# A nanobody against a Rhizobium DUF6894 protein

The surface covered by this nanobody had three parts: a helix rich in glutamates, a hydrophobic patch where that helix met a sheet, and a loop carrying a tryptophan and several aspartates. It belonged to a DUF6894 domain-containing protein from Rhizobium. All structures and outcomes here were computed, not measured.

Target sequence: MLYYFNLCSDDWIDIDQQGVDLPTLEDARREADRAAREMVAELVLENRRIDGLRFEIADQDGNRLETVRFRDVIRFE

Starting nanobody: QLQLVESGGGLVQAGGSMRLSCAASRRIILESLGWHRQAPGKQRELVAKIIGRITTPADSVKGRFTISRDNTKNTVYLQMNSLKVEDTAVYYCAAATMFPFEGYWGQGTQVTVSS

Predicted complex (target, then binder):
């Protein structure tokens, strides 16, 4: 199934117009989580904020299936 | 201000492989990066896109082309395998945000696939 990975902040959205063919939503969530962790690491190294950043996973019709917040991919516990 | 410089294009025989590189003048974290191409007399089309580590090839090149990046070098790559004559085009590296919208394009590199 095609999953669309929109990158969002409080002020802007980068809409994925292509999509990625993945077997399940769980696979899509896992990919977004891995991407977010890598991007958070880069932002921390550059002393940049991560609040408000998230991936919004959508289907081909634009329905929001899941949200992966950058702040939630970091373990504090 | 972002500058993008492509390299690696040239002449290759059909069935062959080629790797394009795109060097960015600064670190790219939140911007989407991609490769586009324009064949003579045709509209520019998206070839492949990467955001973070999520990659999306266009249908016309799926299974043959792979986009990747090296964040330590601020560089994006396009590995092109099983090249066809119809892949002949000028290939452009691009980076974009949506709000505010800012788009950046390289000058392009020619890829020519001979039969």
């Amino acid at each position: 199934m095609l999953y669309y990975f929109n990158l969002c902040s409080d002020d802007w959205i980068d809409i994925d117009q292509q999509g990625v063919d993945l077997p399940t939503l769980e696979d899509a969530r896992r990919e977004a989580d891995r991407a977010a962790r890598e991007m958070v690491a880069e932002l921390v190294l550059e002393n940049r904020r991560i609040d408000g950043l998230r991936f919004e996973i959508a289907d081909q019709d634009g329905n929001r299936l899941e949200t992966v917040r950058f702040r939630d991919v970091i373990r504090f516990e | 201000q972002l500058q993008l410089v492509e390299s690696g294009g040239g002449l290759v025989q059909a069935g062959g492989s080629m790797r394009l590189s795109c060097a960015a003048s600064r670190r790219i974290i939140l911007e989407s990066l991609g490769w586009h191409r324009q064949a003579p007399g045709k509209q520019r089309e998206l070839v492949a896109k990467i955001i973070g580590r999520i990659t999306t090839p266009a249908d016309s090149v799926k299974g043959r082309f792979t986009i990747s990046r090296d964040n330590t070098k601020n560089t994006v790559y396009l590995q092109m395998n099983s090249l066809k004559v119809e892949d002949t085009a000028v290939y452009y590296c691009a980076a974009a945000t949506m709000f505010p919208f800012e788009g950046y394009w390289g000058q392009g590199t020619q890829v020519t696939v001979s039969s």

Numbering ran sequentially along each chain, without an antibody scheme. In the first baseline, the binder's CDR1 placed R27 and I29 against target E42 and E46, with L30 on the hydrophobic patch. CDR2 added I51 and I54 to that patch and paired K49 with target D16, while M98 and F99 of CDR3 lay on the target's loop. Each mutant was compared with the baseline, the best design up to that point.

## 1. Position 98

M to L at position 98 left predicted binding essentially unchanged, and the mutation was not kept. Methionine had rested on target I13 and D14, whereas leucine lay against L7 and W12. One set of contacts appeared to substitute for another.

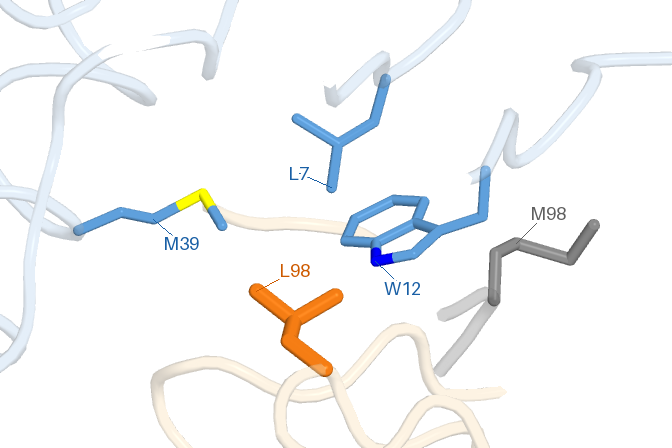
M to L at position 98 near target L7, W12 and M39, with the old binder laid onto the new pose (old side chain gray, new orange, target blue). Here and below, any dashes link polar atoms that lie close in one sampled model; only those that persist from model to model count as bonds in the text.

## 2. Position 51

I to L at position 51 was predicted to be highly advantageous and gave the new baseline. Both isomers touched target L7, while binder K49 gained packing against target Q18, and binder M98 against target W12. Leucine branches farther from the backbone and may have fitted the patch better, though its own contacts did not explain so large a gain.

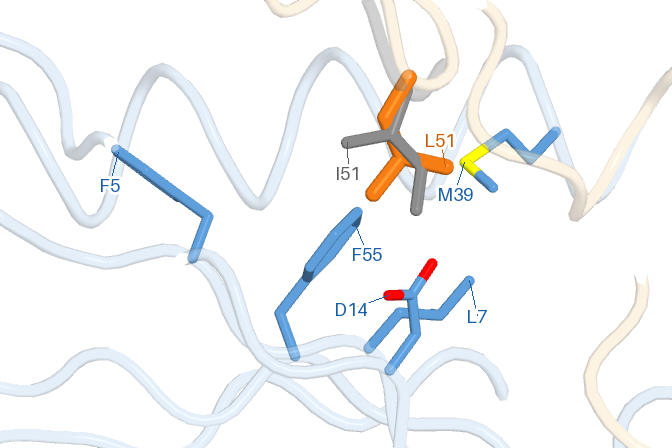
I to L at position 51, among target F5, L7, M39 and F55.

## 3. Positions 27, 29, 32 and 49

This mutant combined R to S at position 27, I to V at 29, S to R at 32 and K to Y at 49, and ranked far lower. Binder R32 formed a salt bridge to target D14, but those to target E42, E46 and D16 disappeared. The pose moved, and binder L30 and L51 both left target L7. No single mutation could be blamed.

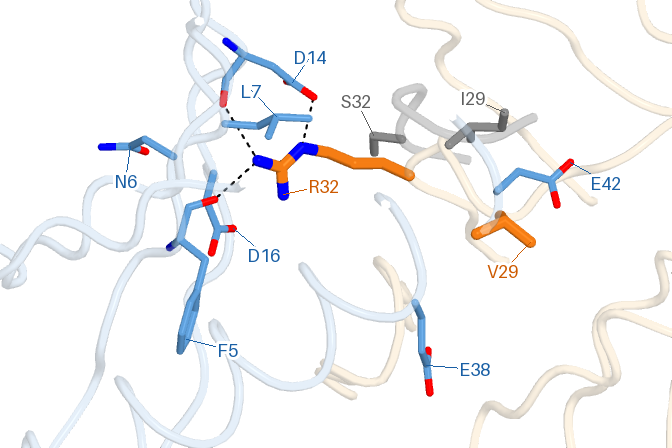
I to V at position 29 and S to R at 32, with target F5, D14, D16, E38 and E42.

## 4. Position 57

P to Y at position 57 was predicted to be very damaging. Neither residue made lasting contact with the target, although binder K49 lost its packing against target Q18. The contacts left the size of the drop unexplained.

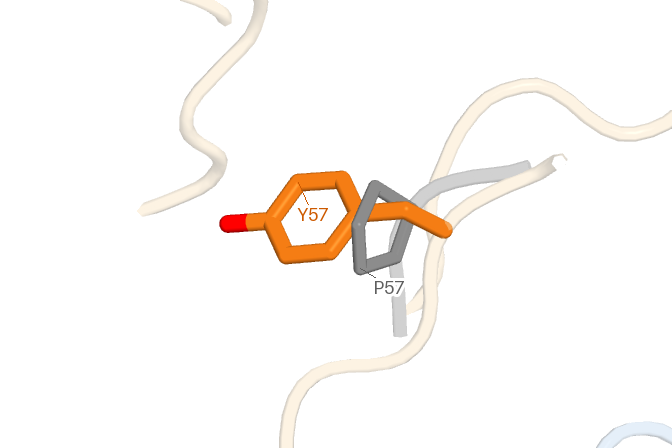
P to Y at position 57, with no target residue close enough to draw.

## 5. Positions 51 and 57

Pairing L to I at position 51 with P to Y at 57 greatly reduced predicted binding. The nanobody could no longer be placed reliably. Since the tyrosine alone had still allowed a pose, leucine at 51, beside target L7, probably helped seat the binder.

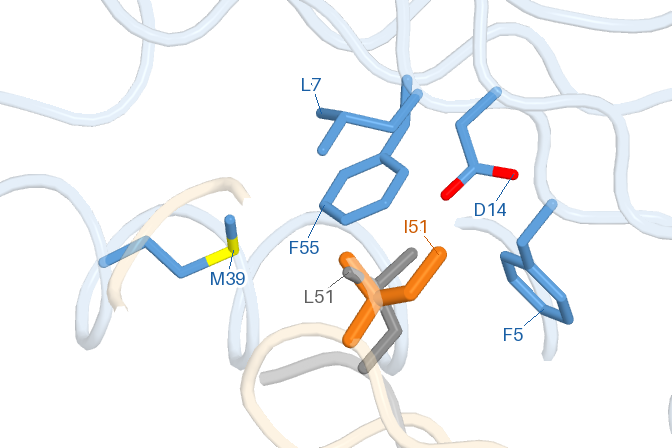
L to I at position 51, with target F5, L7, M39 and F55.

## 6. Position 31

E to L at position 31 ranked far below the baseline. The binder's glutamate had no stable partner on the target, yet the mutant lacked a dependable pose. Direct contacts offered no explanation.

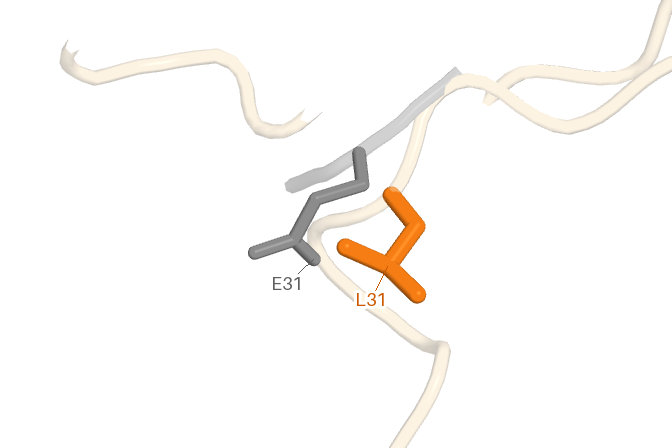
E to L at position 31, overlaid on the earlier pose, with no target residue near enough to draw.

## 7. Positions 27, 49, 98 and 99

Together, R to N at position 27, K to N at 49, M to I at 98 and F to L at 99 were predicted to be very harmful. No convincing pose emerged. Neutral asparagines could not reproduce the salt bridges to target E42, E46 and D16, and both CDR3 residues covering target W12 had changed too, so the causes were inseparable.

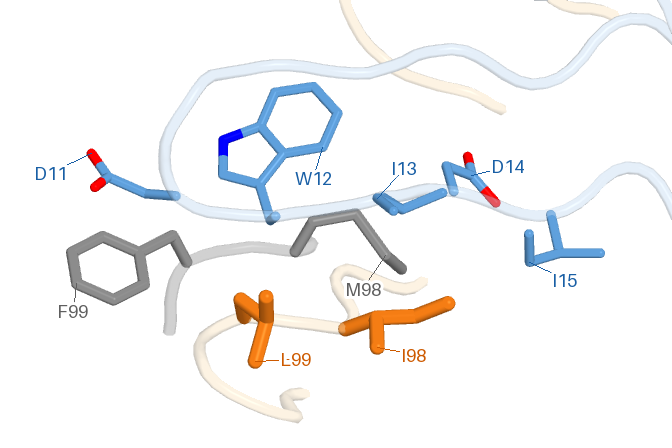
M to I at position 98 and F to L at 99, overlaid on the earlier pose beside target D11 to I15.

## 8. Positions 30, 32, 53 and 99

Predicted binding was sharply reduced by L to I at position 30, S to G at 32, R to Y at 53 and F to Y at 99. Binder L30 had nestled among target L7, W12, L43 and L53, and binder R53 had paired with target E31 and E38. Disturbing either site might have mattered, but the new pose was too uncertain to interpret.

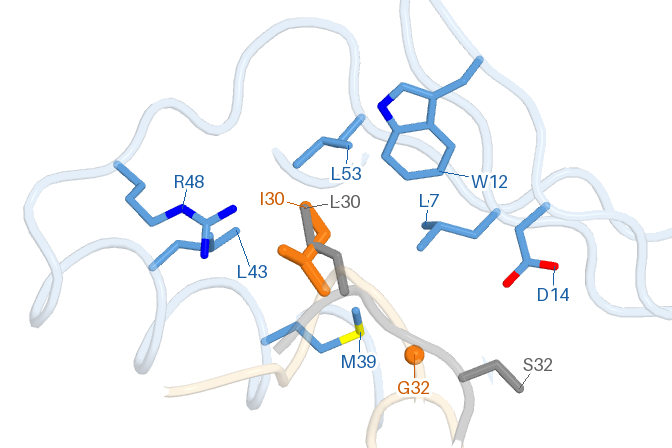
L to I at position 30 and S to G at 32, with target L7, W12, D14 and L43.

## 9. Positions 53 and 57

R to T at position 53 with P to Y at 57 ranked higher, and both entered the baseline. Arginine had bridged to target E31 and E38 but sat near the like charge of target R34. Threonine hydrogen-bonded to the backbone of target A35 and lay against E38, while binder L51 gained target F55. Binder Y57 still had no steady partner. Because mutant 4 carried that tyrosine alone, threonine made the difference between the two, perhaps by fitting closer to the helix without charge repulsion.

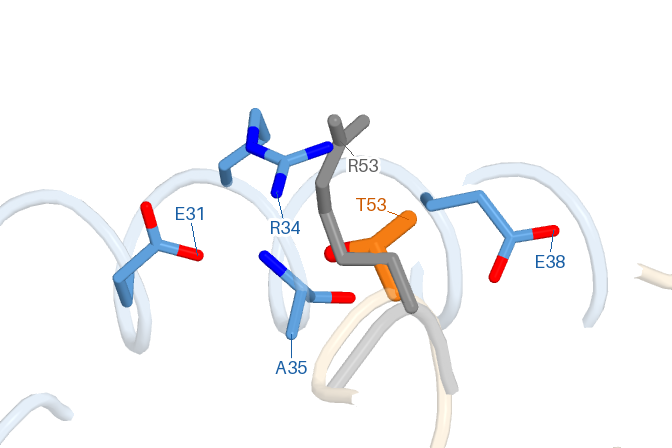
R to T at position 53, beside target E31, R34, A35 and E38.

## 10. Positions 49 and 53

K to Q at position 49 plus T to L at 53 was predicted to be severely damaging, and no trustworthy pose remained. Glutamine lacked the charge that had paired with target D16, and leucine had no hydroxyl to offer the backbone of target A35. Either loss could have contributed.

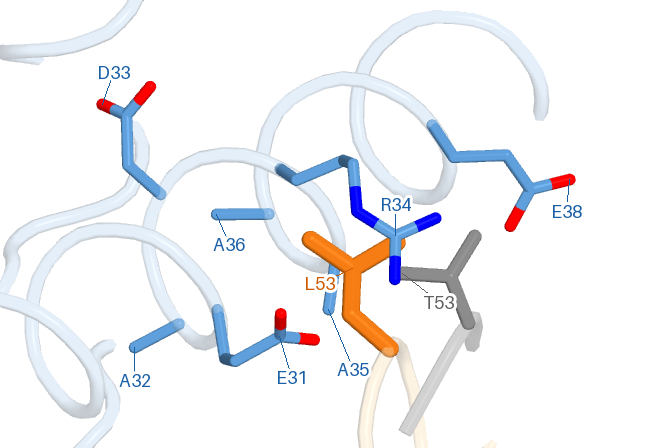
T to L at position 53, overlaid on the earlier pose near target E31, R34, A35 and E38.

## 11. Position 51

On its own, L to I at position 51 ranked much lower. Isoleucine kept target L7 but lost F55. As in mutant 2, the shape of this side chain seemed to matter even when size and hydrophobicity were matched.

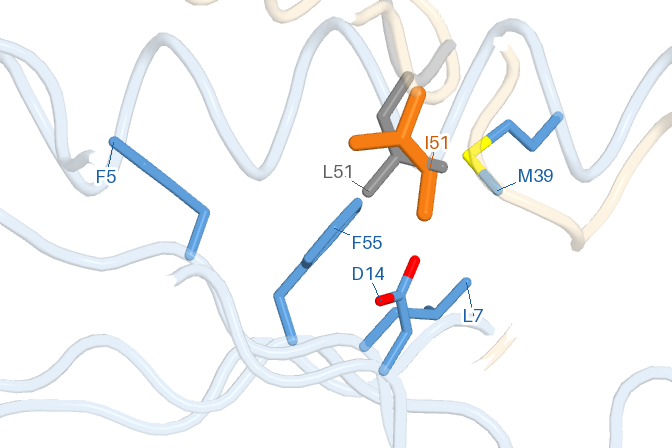
L to I at position 51, among target F5, L7, M39 and F55.

## 12. Position 30

L to P at position 30 reduced predicted binding. Leucine had contacted target L7, W12, L43 and L53, whereas proline only grazed M39. The binder shifted, its K49 trading target D16 for D14. Proline was probably too short for the patch and may also have constrained CDR1.

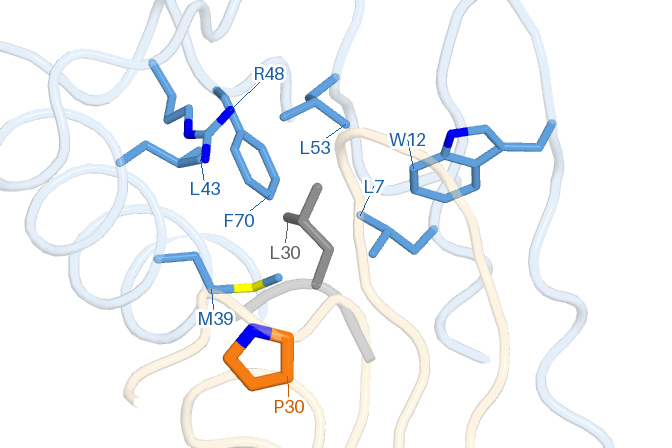
L to P at position 30, with target L7, W12, M39, L43 and L53.

## 13. Position 32

S to Y at position 32 was predicted to be very harmful. Serine had brushed target D14, and tyrosine found no lasting partner. Binder F101 gained target W12, but binder R27 lost target E46 and binder I29 lost target M39, suggesting that the ring disturbed the seating of CDR1.

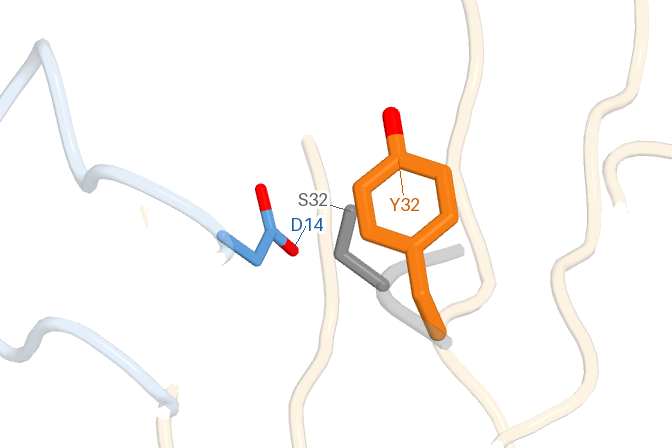
S to Y at position 32, near target D14.

## 14. Positions 27 and 30

With R to V at position 27 and L to V at 30, the mutant ranked far lower. Binder V27 touched target E46 but could form no salt bridges. Binder V30 reached target M39 and L43, giving up L7, W12 and L53. Lost charge and shorter reach were both plausible causes.

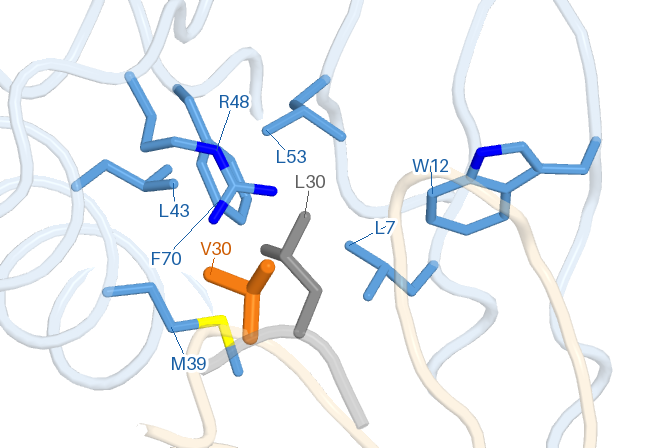
L to V at position 30, with target L7, W12, M39, L43 and L53.

## 15. Position 51

L to V at position 51 was predicted to be damaging. Valine held target F55 but lost L7, the converse of isoleucine, and binder M98 came off target W12. Both residues that branch next to the backbone thus seemed less able than leucine to span the patch.

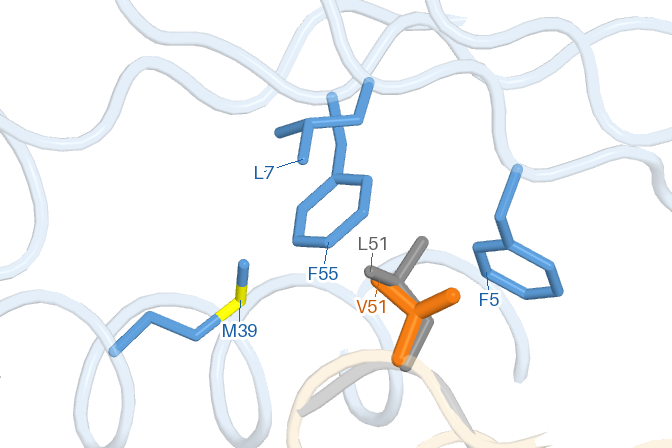
L to V at position 51, among target F5, L7, M39 and F55.

## 16. Positions 32, 49, 54 and 99

S to E at position 32, K to F at 49, I to L at 54 and F to Y at 99 greatly reduced predicted binding and left the pose unresolved. Adding an acid and removing a lysine near target D14 and D16 was probably unfavorable. However, the residues that had covered target F5, A35, F55 and W12 changed as well.

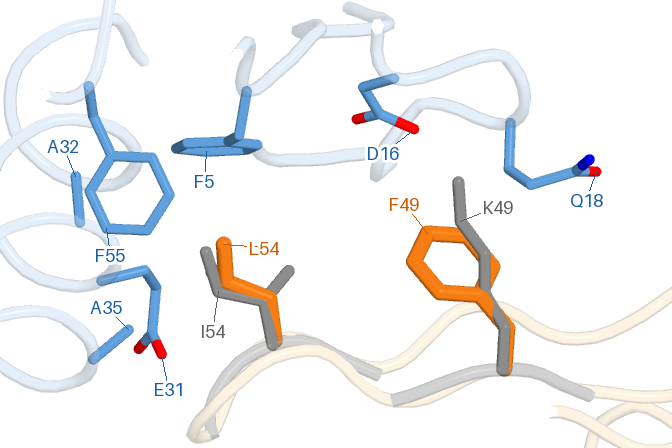
I to L at position 54 and K to F at 49, with target F5, D16, Q18, A35 and F55.

## 17. Positions 52, 56, 98 and 99

The combination of G to M at position 52, T to S at 56, M to Y at 98 and F to L at 99 ranked much lower, with no reliable placement. Methionine may have crowded target M39, which glycine had skimmed, but altered packing at target Q18, W12 or D14 was equally possible.

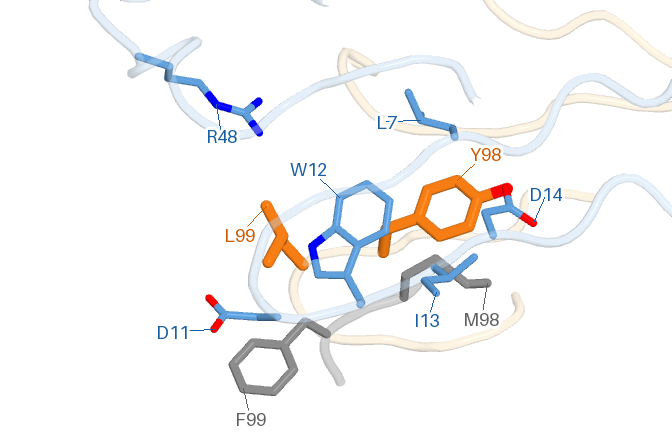
M to Y at position 98 and F to L at 99, overlaid on the earlier pose near target W12, D14 and R48.

## 18. Positions 31, 33, 58 and 96

E to L at position 31, L to M at 33, A to Q at 58 and A to K at 96 improved predicted binding, and all were carried forward. None of the old residues had steadily touched the target. Binder K96 now formed a salt bridge with target D14, binder Q58 grazed target Q18, and binder L31 and M33 had no stable contacts. As the pose shifted, binder L30 gained target M39 and E42, while binder R27 lost target E46.

The new charge pair was an attractive explanation, but no mutant isolated it. Leucine at 31, predicted to be very harmful alone in mutant 6, was accommodated in this setting.

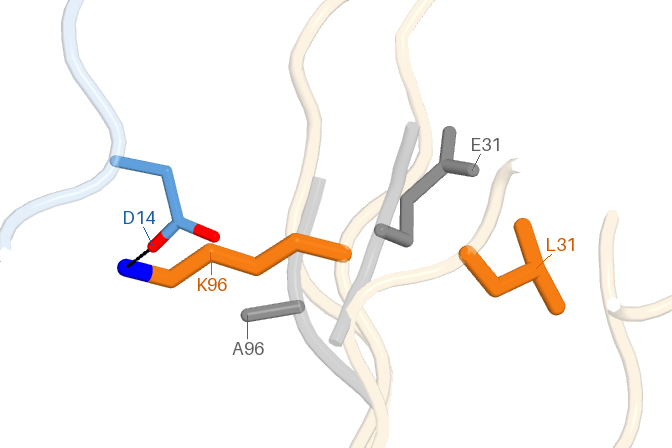
A to K at position 96 and E to L at 31, with target D14.

## 19. Positions 27 and 99

R to Y at position 27 with F to I at 99 was predicted to be highly damaging, and no credible pose was found. Arginine had paired with target E42, and phenylalanine had lain against target L43 and R48. Losing the charge, the ring at 99 or both could have been responsible.

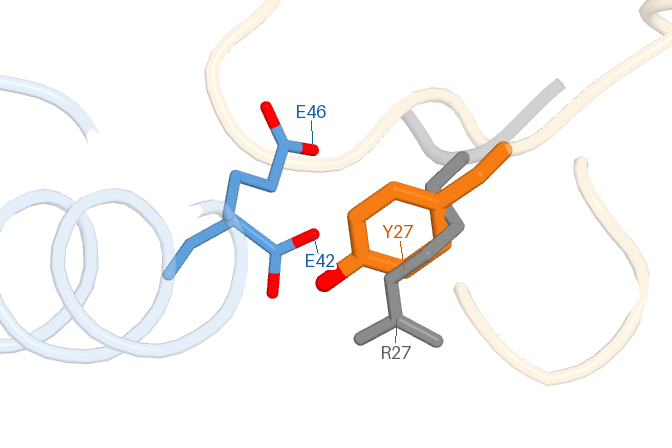
R to Y at position 27, overlaid on the earlier pose beside target E42 and E46.

## The resulting design and what the target favored

Mutant 18 was the best overall, ranking far above the start with a confidently predicted interface. It differed from the start by L31, M33, L51, T53, Y57, Q58 and K96.

Final nanobody: QLQLVESGGGLVQAGGSMRLSCAASRRIILLSMGWHRQAPGKQRELVAKILGTITTYQDSVKGRFTISRDNTKNTVYLQMNSLKVEDTAVYYCAAKTMFPFEGYWGQGTQVTVSS

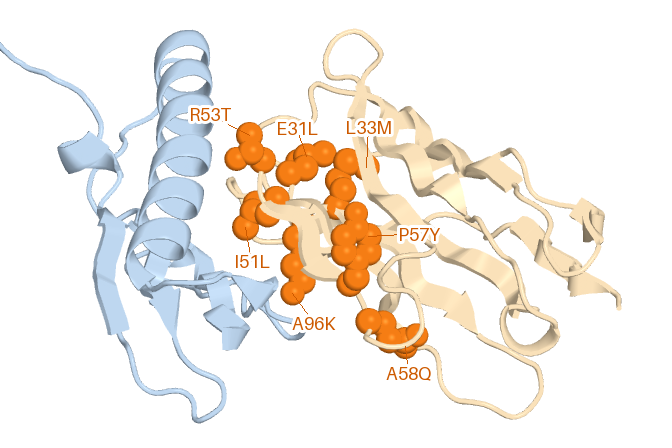
The whole final complex, with the target pale blue, the binder pale orange and side chains differing from the start as orange spheres.

The predictions favored a closely fitted hydrophobic center. The clearest preference was for leucine over isoleucine or valine at binder position 51, which finally contacted target L7, M39 and F55. Binder I54 covered target F5, A35 and F55, and every mutant replacing binder L30 ranked lower. Against the helix, a small hydrogen-bonding threonine at 53 was preferred to arginine, at least alongside binder Y57.

Around that center, the predictions favored positive charges facing the target's acids: binder R27 at target E42, binder R69 at target E38, and binder K49 and K96 at target D14. In CDR3, hydrophobic M98 and F101 covered target W12, and aromatic F99 met target L43 and R48. Support for these came mostly from modelled contacts and combined mutations, and leucine at 98 was tolerated in the starting design.

The predictions argued against shortening binder L30, placing tyrosine at 32, and combinations that removed the charge at 27 or 49 or replaced F99. They also favored judging mutations in context, since positions 31 and 57 mattered without steadily touching the target.